Side-chain choices in a minibinder for Xanthomonas peptide deformylase 1

The starting design is an 85-residue minibinder that lays two helices against peptide deformylase 1 from Xanthomonas campestris pv. campestris. Nothing here has been assayed: all structures and effects on binding are a model's predictions.

Target sequence: MIREIIRMGDKRLLRVAPPVTNLGSDELHALVADMFETMDAARGVGLAAPQIAVDLQLMVFGFEASERYPEAPAVPRTALANVQIEPLSDEMENGWEGCLSIPGLRAVIPRHRVIRYSGFAPDGTPIEREAEGFHARVVQHEYDHLVGRLYPSRIENFDTFGFEDVLSYDL

Starting design: SAQDAADDAIMVRSRRNVRRQLKMLKEELKAVKSGEASPGMTPEEKQEEIEFLRAHIEAVRESKKQIAGLFKDPDVLAAVLAEDQ

Predicted complex (target, then binder):
């Protein structure tokens, strides 16, 4: 089922999400299926449960090719519960971000270039990965939703923030 | 197996992160109740935040319990449970 994506200004995007407590359940698998369907219908590269008004530490992400980010390498299609991340270096990287909860806009956002992230697949299998570049950016973006943070709070250069069909800033 | 040991190592780290999260949530709850983290809240807003934090703490406790059930090696589980004491 495609779920409604709530937009910036909704207080449910500002909450710190509790963990999933039903790993391996049919209910969790059904929710994950809805999240993938919702992300795909919106042509997104990631989606966090708070964006569909579900207050849980749960995200989906990944793509083979993206129209929004045509130069980005493939990111494995993943469902991840109870997410933790840590930077693996101090290196930061600027990159374009948009958000399905902030339609039509984008900005250049600094993120850690290399991270370790971990969590659980919906079946309870543990996942731990090192990621860099755009893969790391996607995970950090979705993780922010789980702690009630949206990308505009991370903008350093507001000349880069605007409508995606008008904006012509070069990185 | 080597895969079971690798999975259990991830479970150990995950459980330690959950313990840290519980500590932080309990500290936040205390700060909200004392007024340190709730200046300018109405009594109703303060009570709502307290209830939210208590529900969140309980969900984290339940997650910790579920993680314990996912360990493959009972000796690793026993060592992890001994750390909680």
């Amino acid at each position: 089922m495609i779920r409604e994506i709530i937009r910036m200004g909704d207080k449910r995007l500002l909450r710190v999400a509790p963990p999933v407590t039903n790993l391996g359940s049919d209910e969790l698998h059904a929710l994950v299926a809805d999240m993938f369907e919702t992300m795909d219908a919106a042509r997104g590269v990631g989606l966090a449960a708070p964006q569909i008004a579900v207050d849980l530490q749960l995200m989906v992400f990944g793509f083979e090719a993206s129209e929004r980010y045509p130069e980005a390498p493939a990111v494995p299609r993943t469902a991840l519960a109870n997410v933790q991340i840590e930077p693996l270096s101090d290196e930061m990287e600027n990159g374009w971000e948009g958000c399905l909860s902030i339609p039509g806009l984008r900005a250049v956002i600094p993120r850690h270039r290399v991270i370790r992230y971990s969590g659980f697949a919906p079946d309870g299998t543990p996942i731990e990965r090192e990621a860099e570049g755009f893969h790391a950016r996607v995970v950090q973006h979705e993780y922010d939703h789980l702690v009630g943070r949206l990308y505009p709070s991370r903008i350093e250069n507001f000349d880069t923030f605007g409508f995606e069909d008008v904006l012509s800033y070069d990185l | 197996s080597a895969q079971d040991a690798a999975d259990d190592a991830i479970m150990v780290r995950s459980r330690r992160n959950v313990r840290r999260q519980l500590k932080m949530l309990k500290e936040e709850l205390k700060a909200v109740k004392s007024g340190e983290a709730s200046p300018g809240m109405t009594p109703e807003e303060k009570q709502e935040e307290i209830e939210f934090l208590r529900a969140h703490i309980e969900a984290v406790r339940e997650s910790k319990k579920q993680i314990a059930g996912l360990f493959k090696d009972p000796d690793v589980l026993a060592a992890v449970l001994a750390e909680d004491q």

Helix 1 lies over the target's strands, where binder D7, I10, M11, S14 and N17 cover target Q84, F120, P126 and E128, and binder R13 forms a salt bridge with that glutamate. Helix 2 follows a target loop from R15 to L23 using binder F52, H56, A59, V60, E62, S63 and Q66, while binder L70 meets target F120. Each step makes one substitution in the reference, the best design so far.

Q: What does F to Y at position 52 do?

A: It is predicted to improve binding. Binder F52 rests against target R15. Tyrosine keeps that contact and adds hydrogen bonds to target D55 and the backbone of target V16. Its hydroxyl probably helps by reaching polar partners that a bare ring cannot use. Y52 joins the reference.

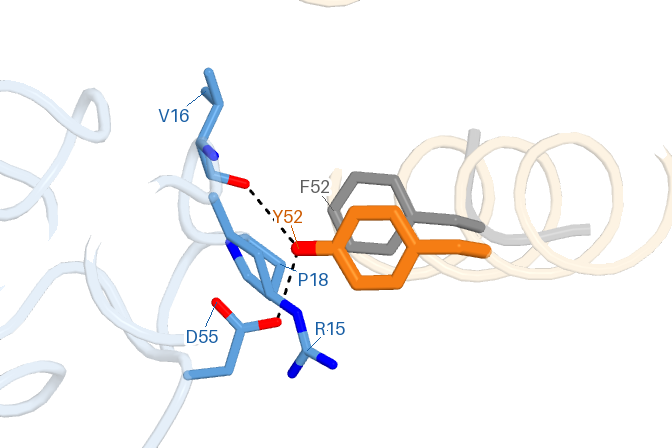
F to Y at position 52, with the old side chain gray, the new one orange, and target R15, V16, P18 and D55 blue. In every panel, a dashed line is a polar contact in that particular model; some don't hold up in repeat predictions, and the text doesn't count them.

Q: What about S to A at position 14?

A: Predicted binding is about the same, and the reference keeps serine. Both residues touch target F120, so the hydroxyl seems to contribute little.

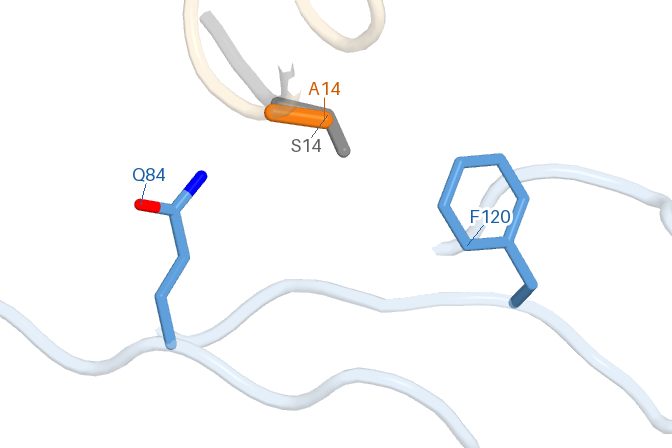
S to A at position 14, with target Q84 and F120.

Q: How does R to Y at position 13 fare?

A: The modelled interaction gets much weaker. Arginine pairs with target E128, whereas the tyrosine variant cannot be placed reliably. A rigid, neutral ring is presumably a poor replacement for a flexible positive charge.

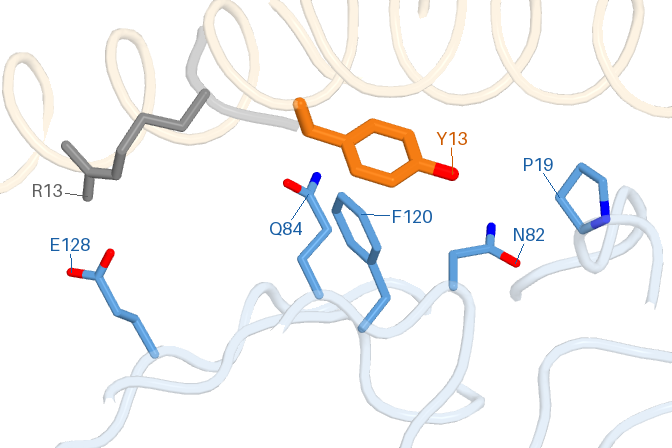
R to Y at position 13, with target P19, N82, Q84, F120 and E128.

Q: And R to Q at position 13?

A: This variant is predicted to bind more weakly. Glutamine gives up the salt bridge to target E128 and only grazes target Q84. Binder N17 gains a hydrogen bond to that same Q84, apparently too little to replace the charge pair.

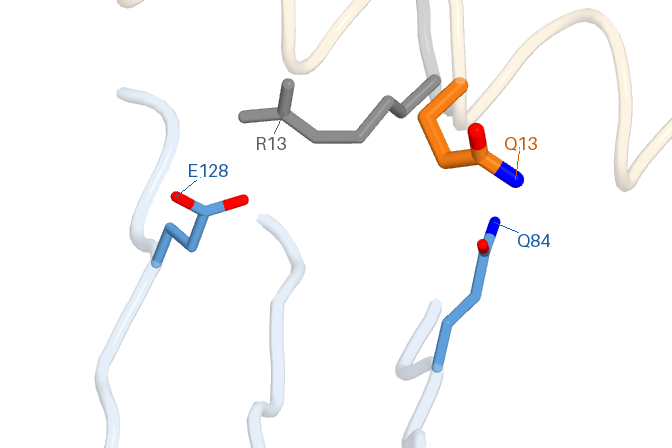
R to Q at position 13, with target Q84 and E128.

Q: What follows from I to K at position 10?

A: It is predicted to impair binding. Isoleucine touches target P126 and E128, but lysine keeps only E128, and binder D7 also loses the proline. Binder Q66 shifts its packing from target L23 to T21, hydrogen bonding to the latter's backbone. Nonpolar cover for the proline may matter more than another positive charge near the glutamate.

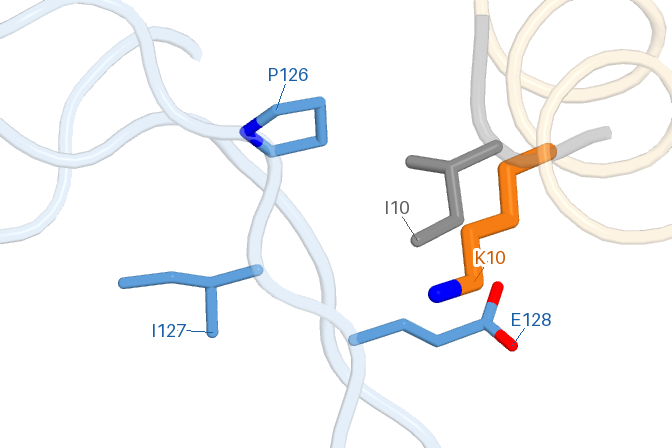
I to K at position 10, with target P126, I127 and E128.

Q: What happens with A to G at position 59?

A: The design is predicted to bind far more weakly. Alanine's methyl group sits against target P19, and with glycine the binder has no dependable placement. Losing that contact, loosening the helix, or both could be responsible.

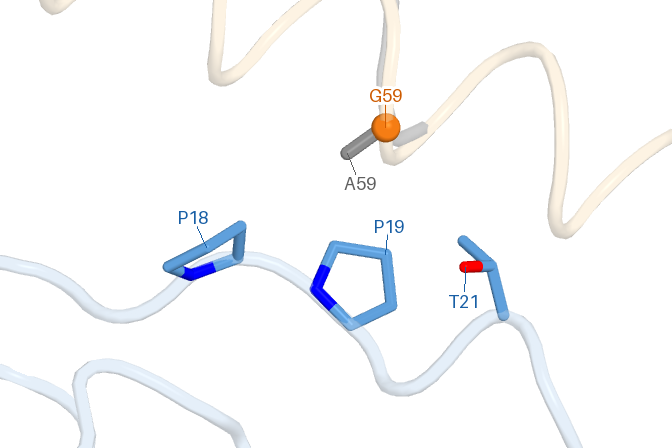
A to G at position 59, overlaid on the reference pose, with target P18, P19 and T21.

Q: What is the effect of N to I at position 17?

A: It is predicted to impair binding severely. Asparagine lies against target Q84, while the isoleucine variant yields no trustworthy arrangement. A branched hydrocarbon may fit badly beside this polar strand residue.

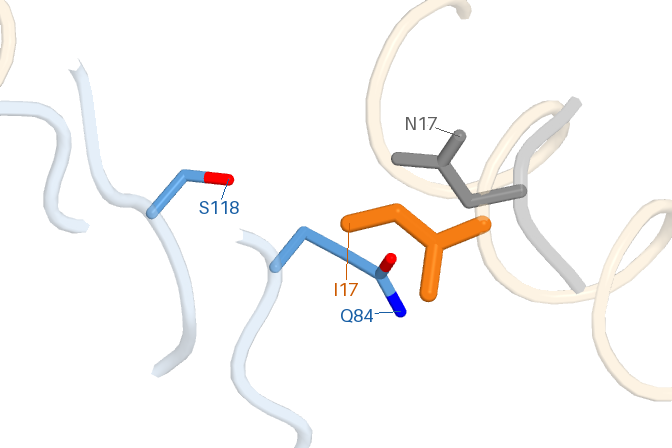
N to I at position 17, overlaid on the reference pose, with target Q84 and S118.

Q: How about E to N at position 62?

A: The modelled interaction gets far weaker. Both side chains touch target T21, so the contacts do not explain the drop.

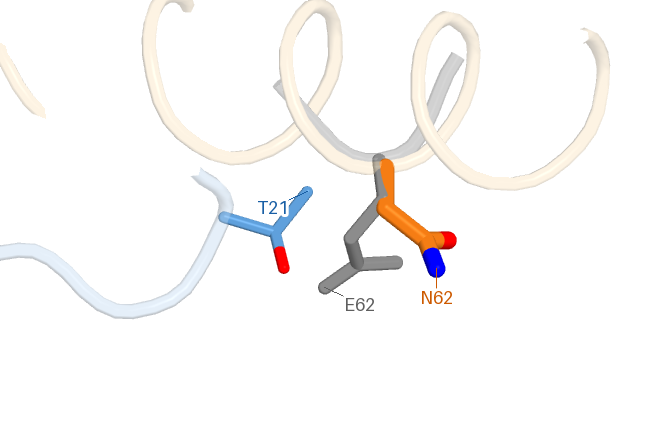
E to N at position 62, with target T21.

Q: What does S to I at position 14 do?

A: The variant is predicted to bind much more weakly, and its position on the target becomes uncertain. Since serine and alanine both fit against target F120, isoleucine is probably too bulky for the space.

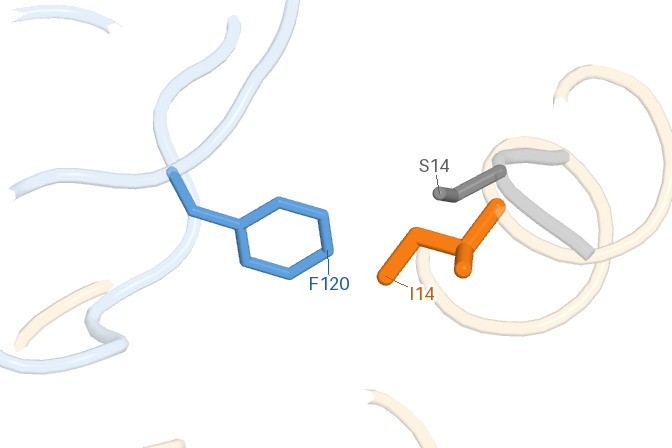
S to I at position 14, overlaid on the reference pose, with target F120.

Q: How does M to W at position 11 turn out?

A: It is predicted to impair binding. Methionine spans target F120 and P126, but tryptophan finds no lasting partner. Binder D7, S14 and Y52 lose their contacts with target P126, F120 and R15 respectively, and binder R13 comes near the similarly charged target R116. The large ring seems to disturb a fit that flexible methionine allows.

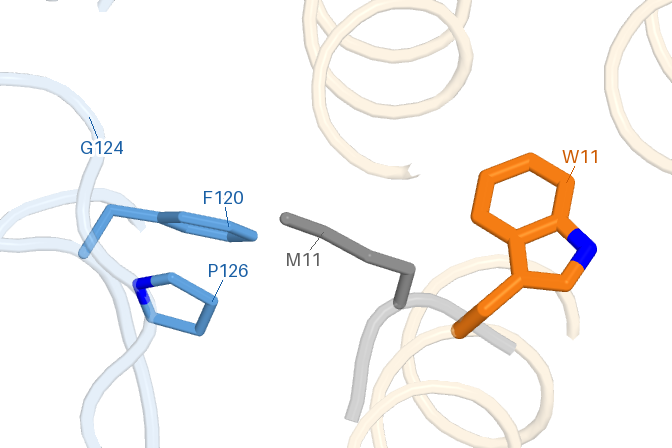
M to W at position 11, with target F120, G124 and P126.

Q: What comes of R to M at position 13?

A: The modelled interaction gets much weaker, with no well-defined complex. Methionine is long and flexible but cannot form arginine's salt bridge to target E128. Together with tyrosine and glutamine, it points to charge as the important feature here.

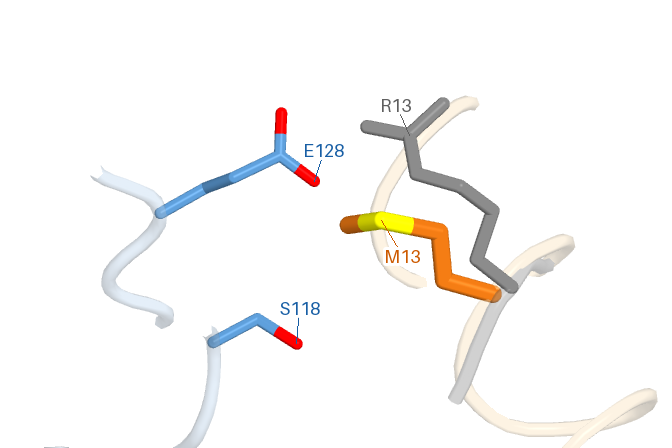
R to M at position 13, overlaid on the reference pose, with target S118 and E128.

Q: And E to T at position 62?

A: The design is predicted to bind more tightly, and T62 is carried forward with Y52. Threonine touches target T21, as glutamate does. Binder Q66 moves its packing from target L23 to T21 and hydrogen bonds to that residue's backbone, while binder S14 leaves target F120. The same Q66 shift accompanies lysine at position 10, so it is a doubtful explanation. Threonine's compact, branched shape may suit the loop better than glutamate or asparagine.

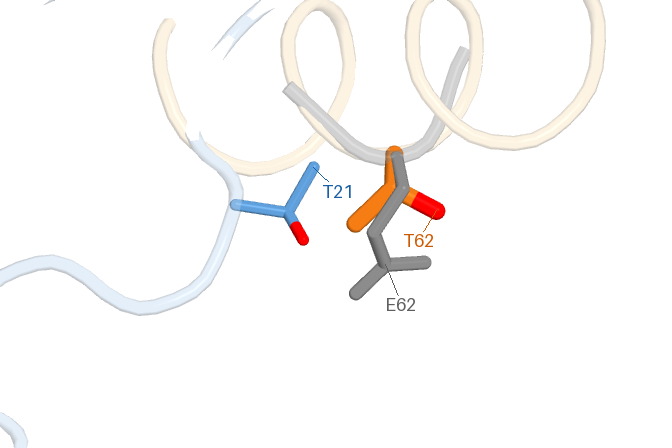
E to T at position 62, with target T21.

Q: What happens with H to D at position 56?

A: It is predicted to impair binding greatly. Histidine's ring lies against target V16 and P18, and the aspartate variant has no reliable docking position. A short, charged side chain is probably ill suited to this nonpolar patch.

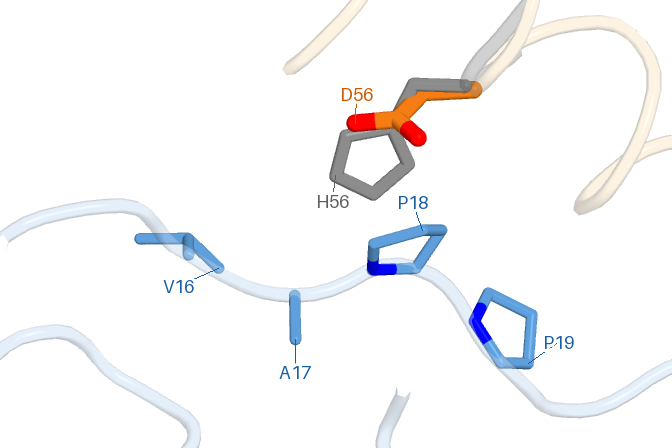
H to D at position 56, overlaid on the reference pose, with target V16, A17, P18 and P19.

Q: How does V to L at position 18 fare?

A: The modelled interaction gets much stronger, and L18 enters the reference. Valine makes no consistent contact, whereas the longer leucine reaches target P19. Binder S63 gains hydrogen bonds to target N82 and the backbone of target V20, and binder S14 regains target F120. Binder M11 loses target P126, and binder Q66 loses target T21. Filling the space beside P19 plausibly seats the helices better around the target loop.

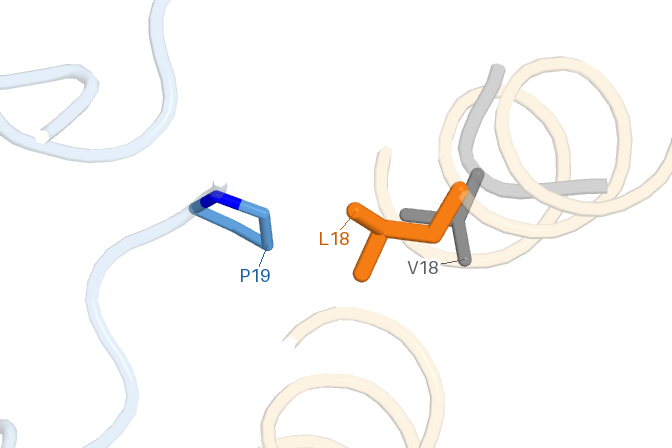
V to L at position 18, with target P19.

Q: What about L to Q at position 18?

A: This variant is predicted to bind more weakly. Leucine's packing gives way to a light brush with target P19 and N82. Hydrogen bonds also disappear between binder Q21 and target Q57, and between binder S63 and the target V20 backbone. The site appears to need nonpolar character as well as reach.

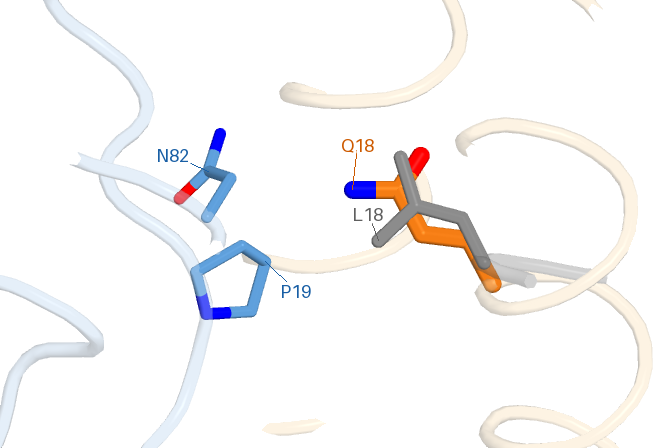
L to Q at position 18, with target P19 and N82.

Q: What does Q to Y at position 21 do?

A: The modelled interaction gets weaker. Glutamine hydrogen bonds to target Q57, which tyrosine merely skims. The stiff ring probably cannot put its hydroxyl where the amide sits.

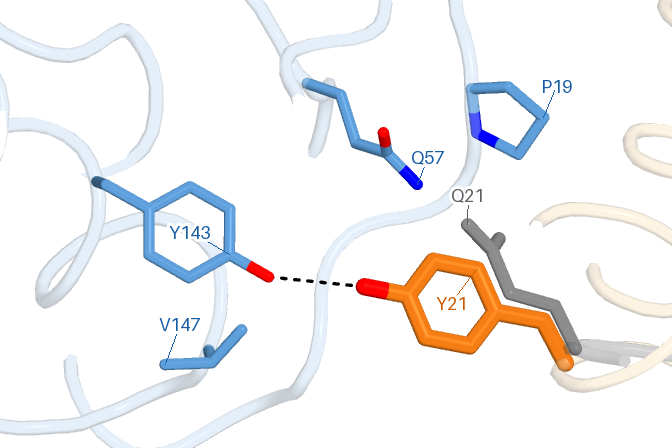
Q to Y at position 21, with target P19, Q57, Y143 and V147.

Q: What is the effect of Q to M at position 66?

A: Predicted binding is essentially unchanged, so glutamine stays. Both residues touch target N22 and L23. Methionine loses the hydrogen bond to the L23 backbone but adds contact with target T21, and these changes may cancel out.

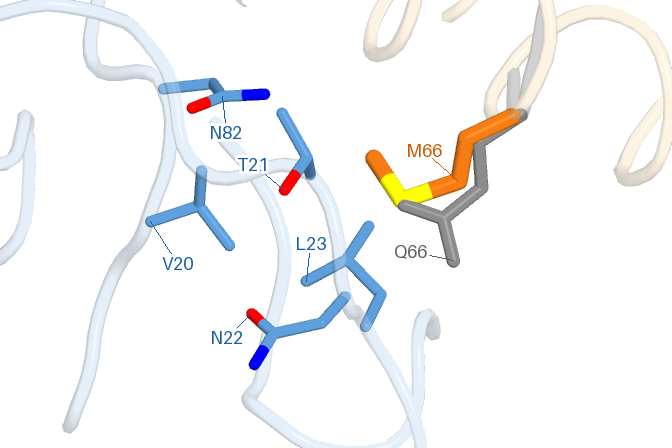
Q to M at position 66, with target V20, T21, N22, L23 and N82.

The best design of the series combines V to L at position 18, F to Y at position 52 and E to T at position 62. It is predicted to bind far more tightly than the start, with a confidently modelled interface.

Final design: SAQDAADDAIMVRSRRNLRRQLKMLKEELKAVKSGEASPGMTPEEKQEEIEYLRAHIEAVRTSKKQIAGLFKDPDVLAAVLAEDQ

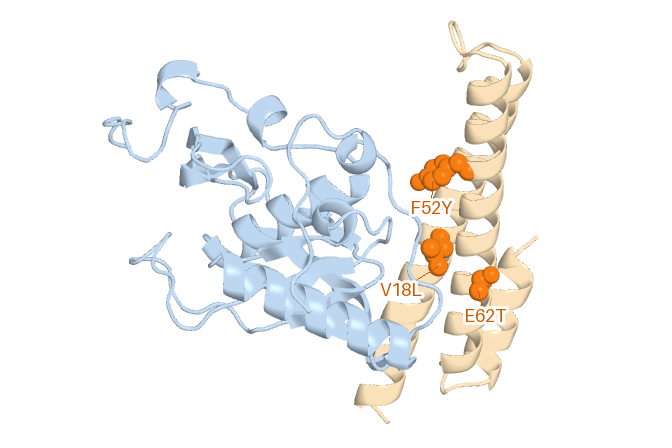
The final complex, with the target pale blue, the binder pale orange and the side chains that differ from the start as orange spheres.

Along the target's loops, the predictions favor nonpolar packing bordered by hydrogen bonds. Binder L18 and V60 cover target P19, H56 sets its ring against target P18, and threonine is the preferred residue tried at position 62. Binder Y52 supplies hydrogen bonds to target D55 and V16, binder S63 to target V20 and N82, and binder Q21 to target Q57. Binder position 66 accepts glutamine or methionine.

Over the strands, they favor a binder with arginine at 13 facing target E128, nonpolar isoleucine at 10, flexible methionine at 11, a small residue at 14 and polar asparagine at 17. Across the binder, they argue against lysine at 10, extra bulk at 11 or 14, neutral residues at 13, isoleucine at 17, a shorter or polar side chain at 18, tyrosine at 21, aspartate at 56, glycine at 59 and asparagine at 62.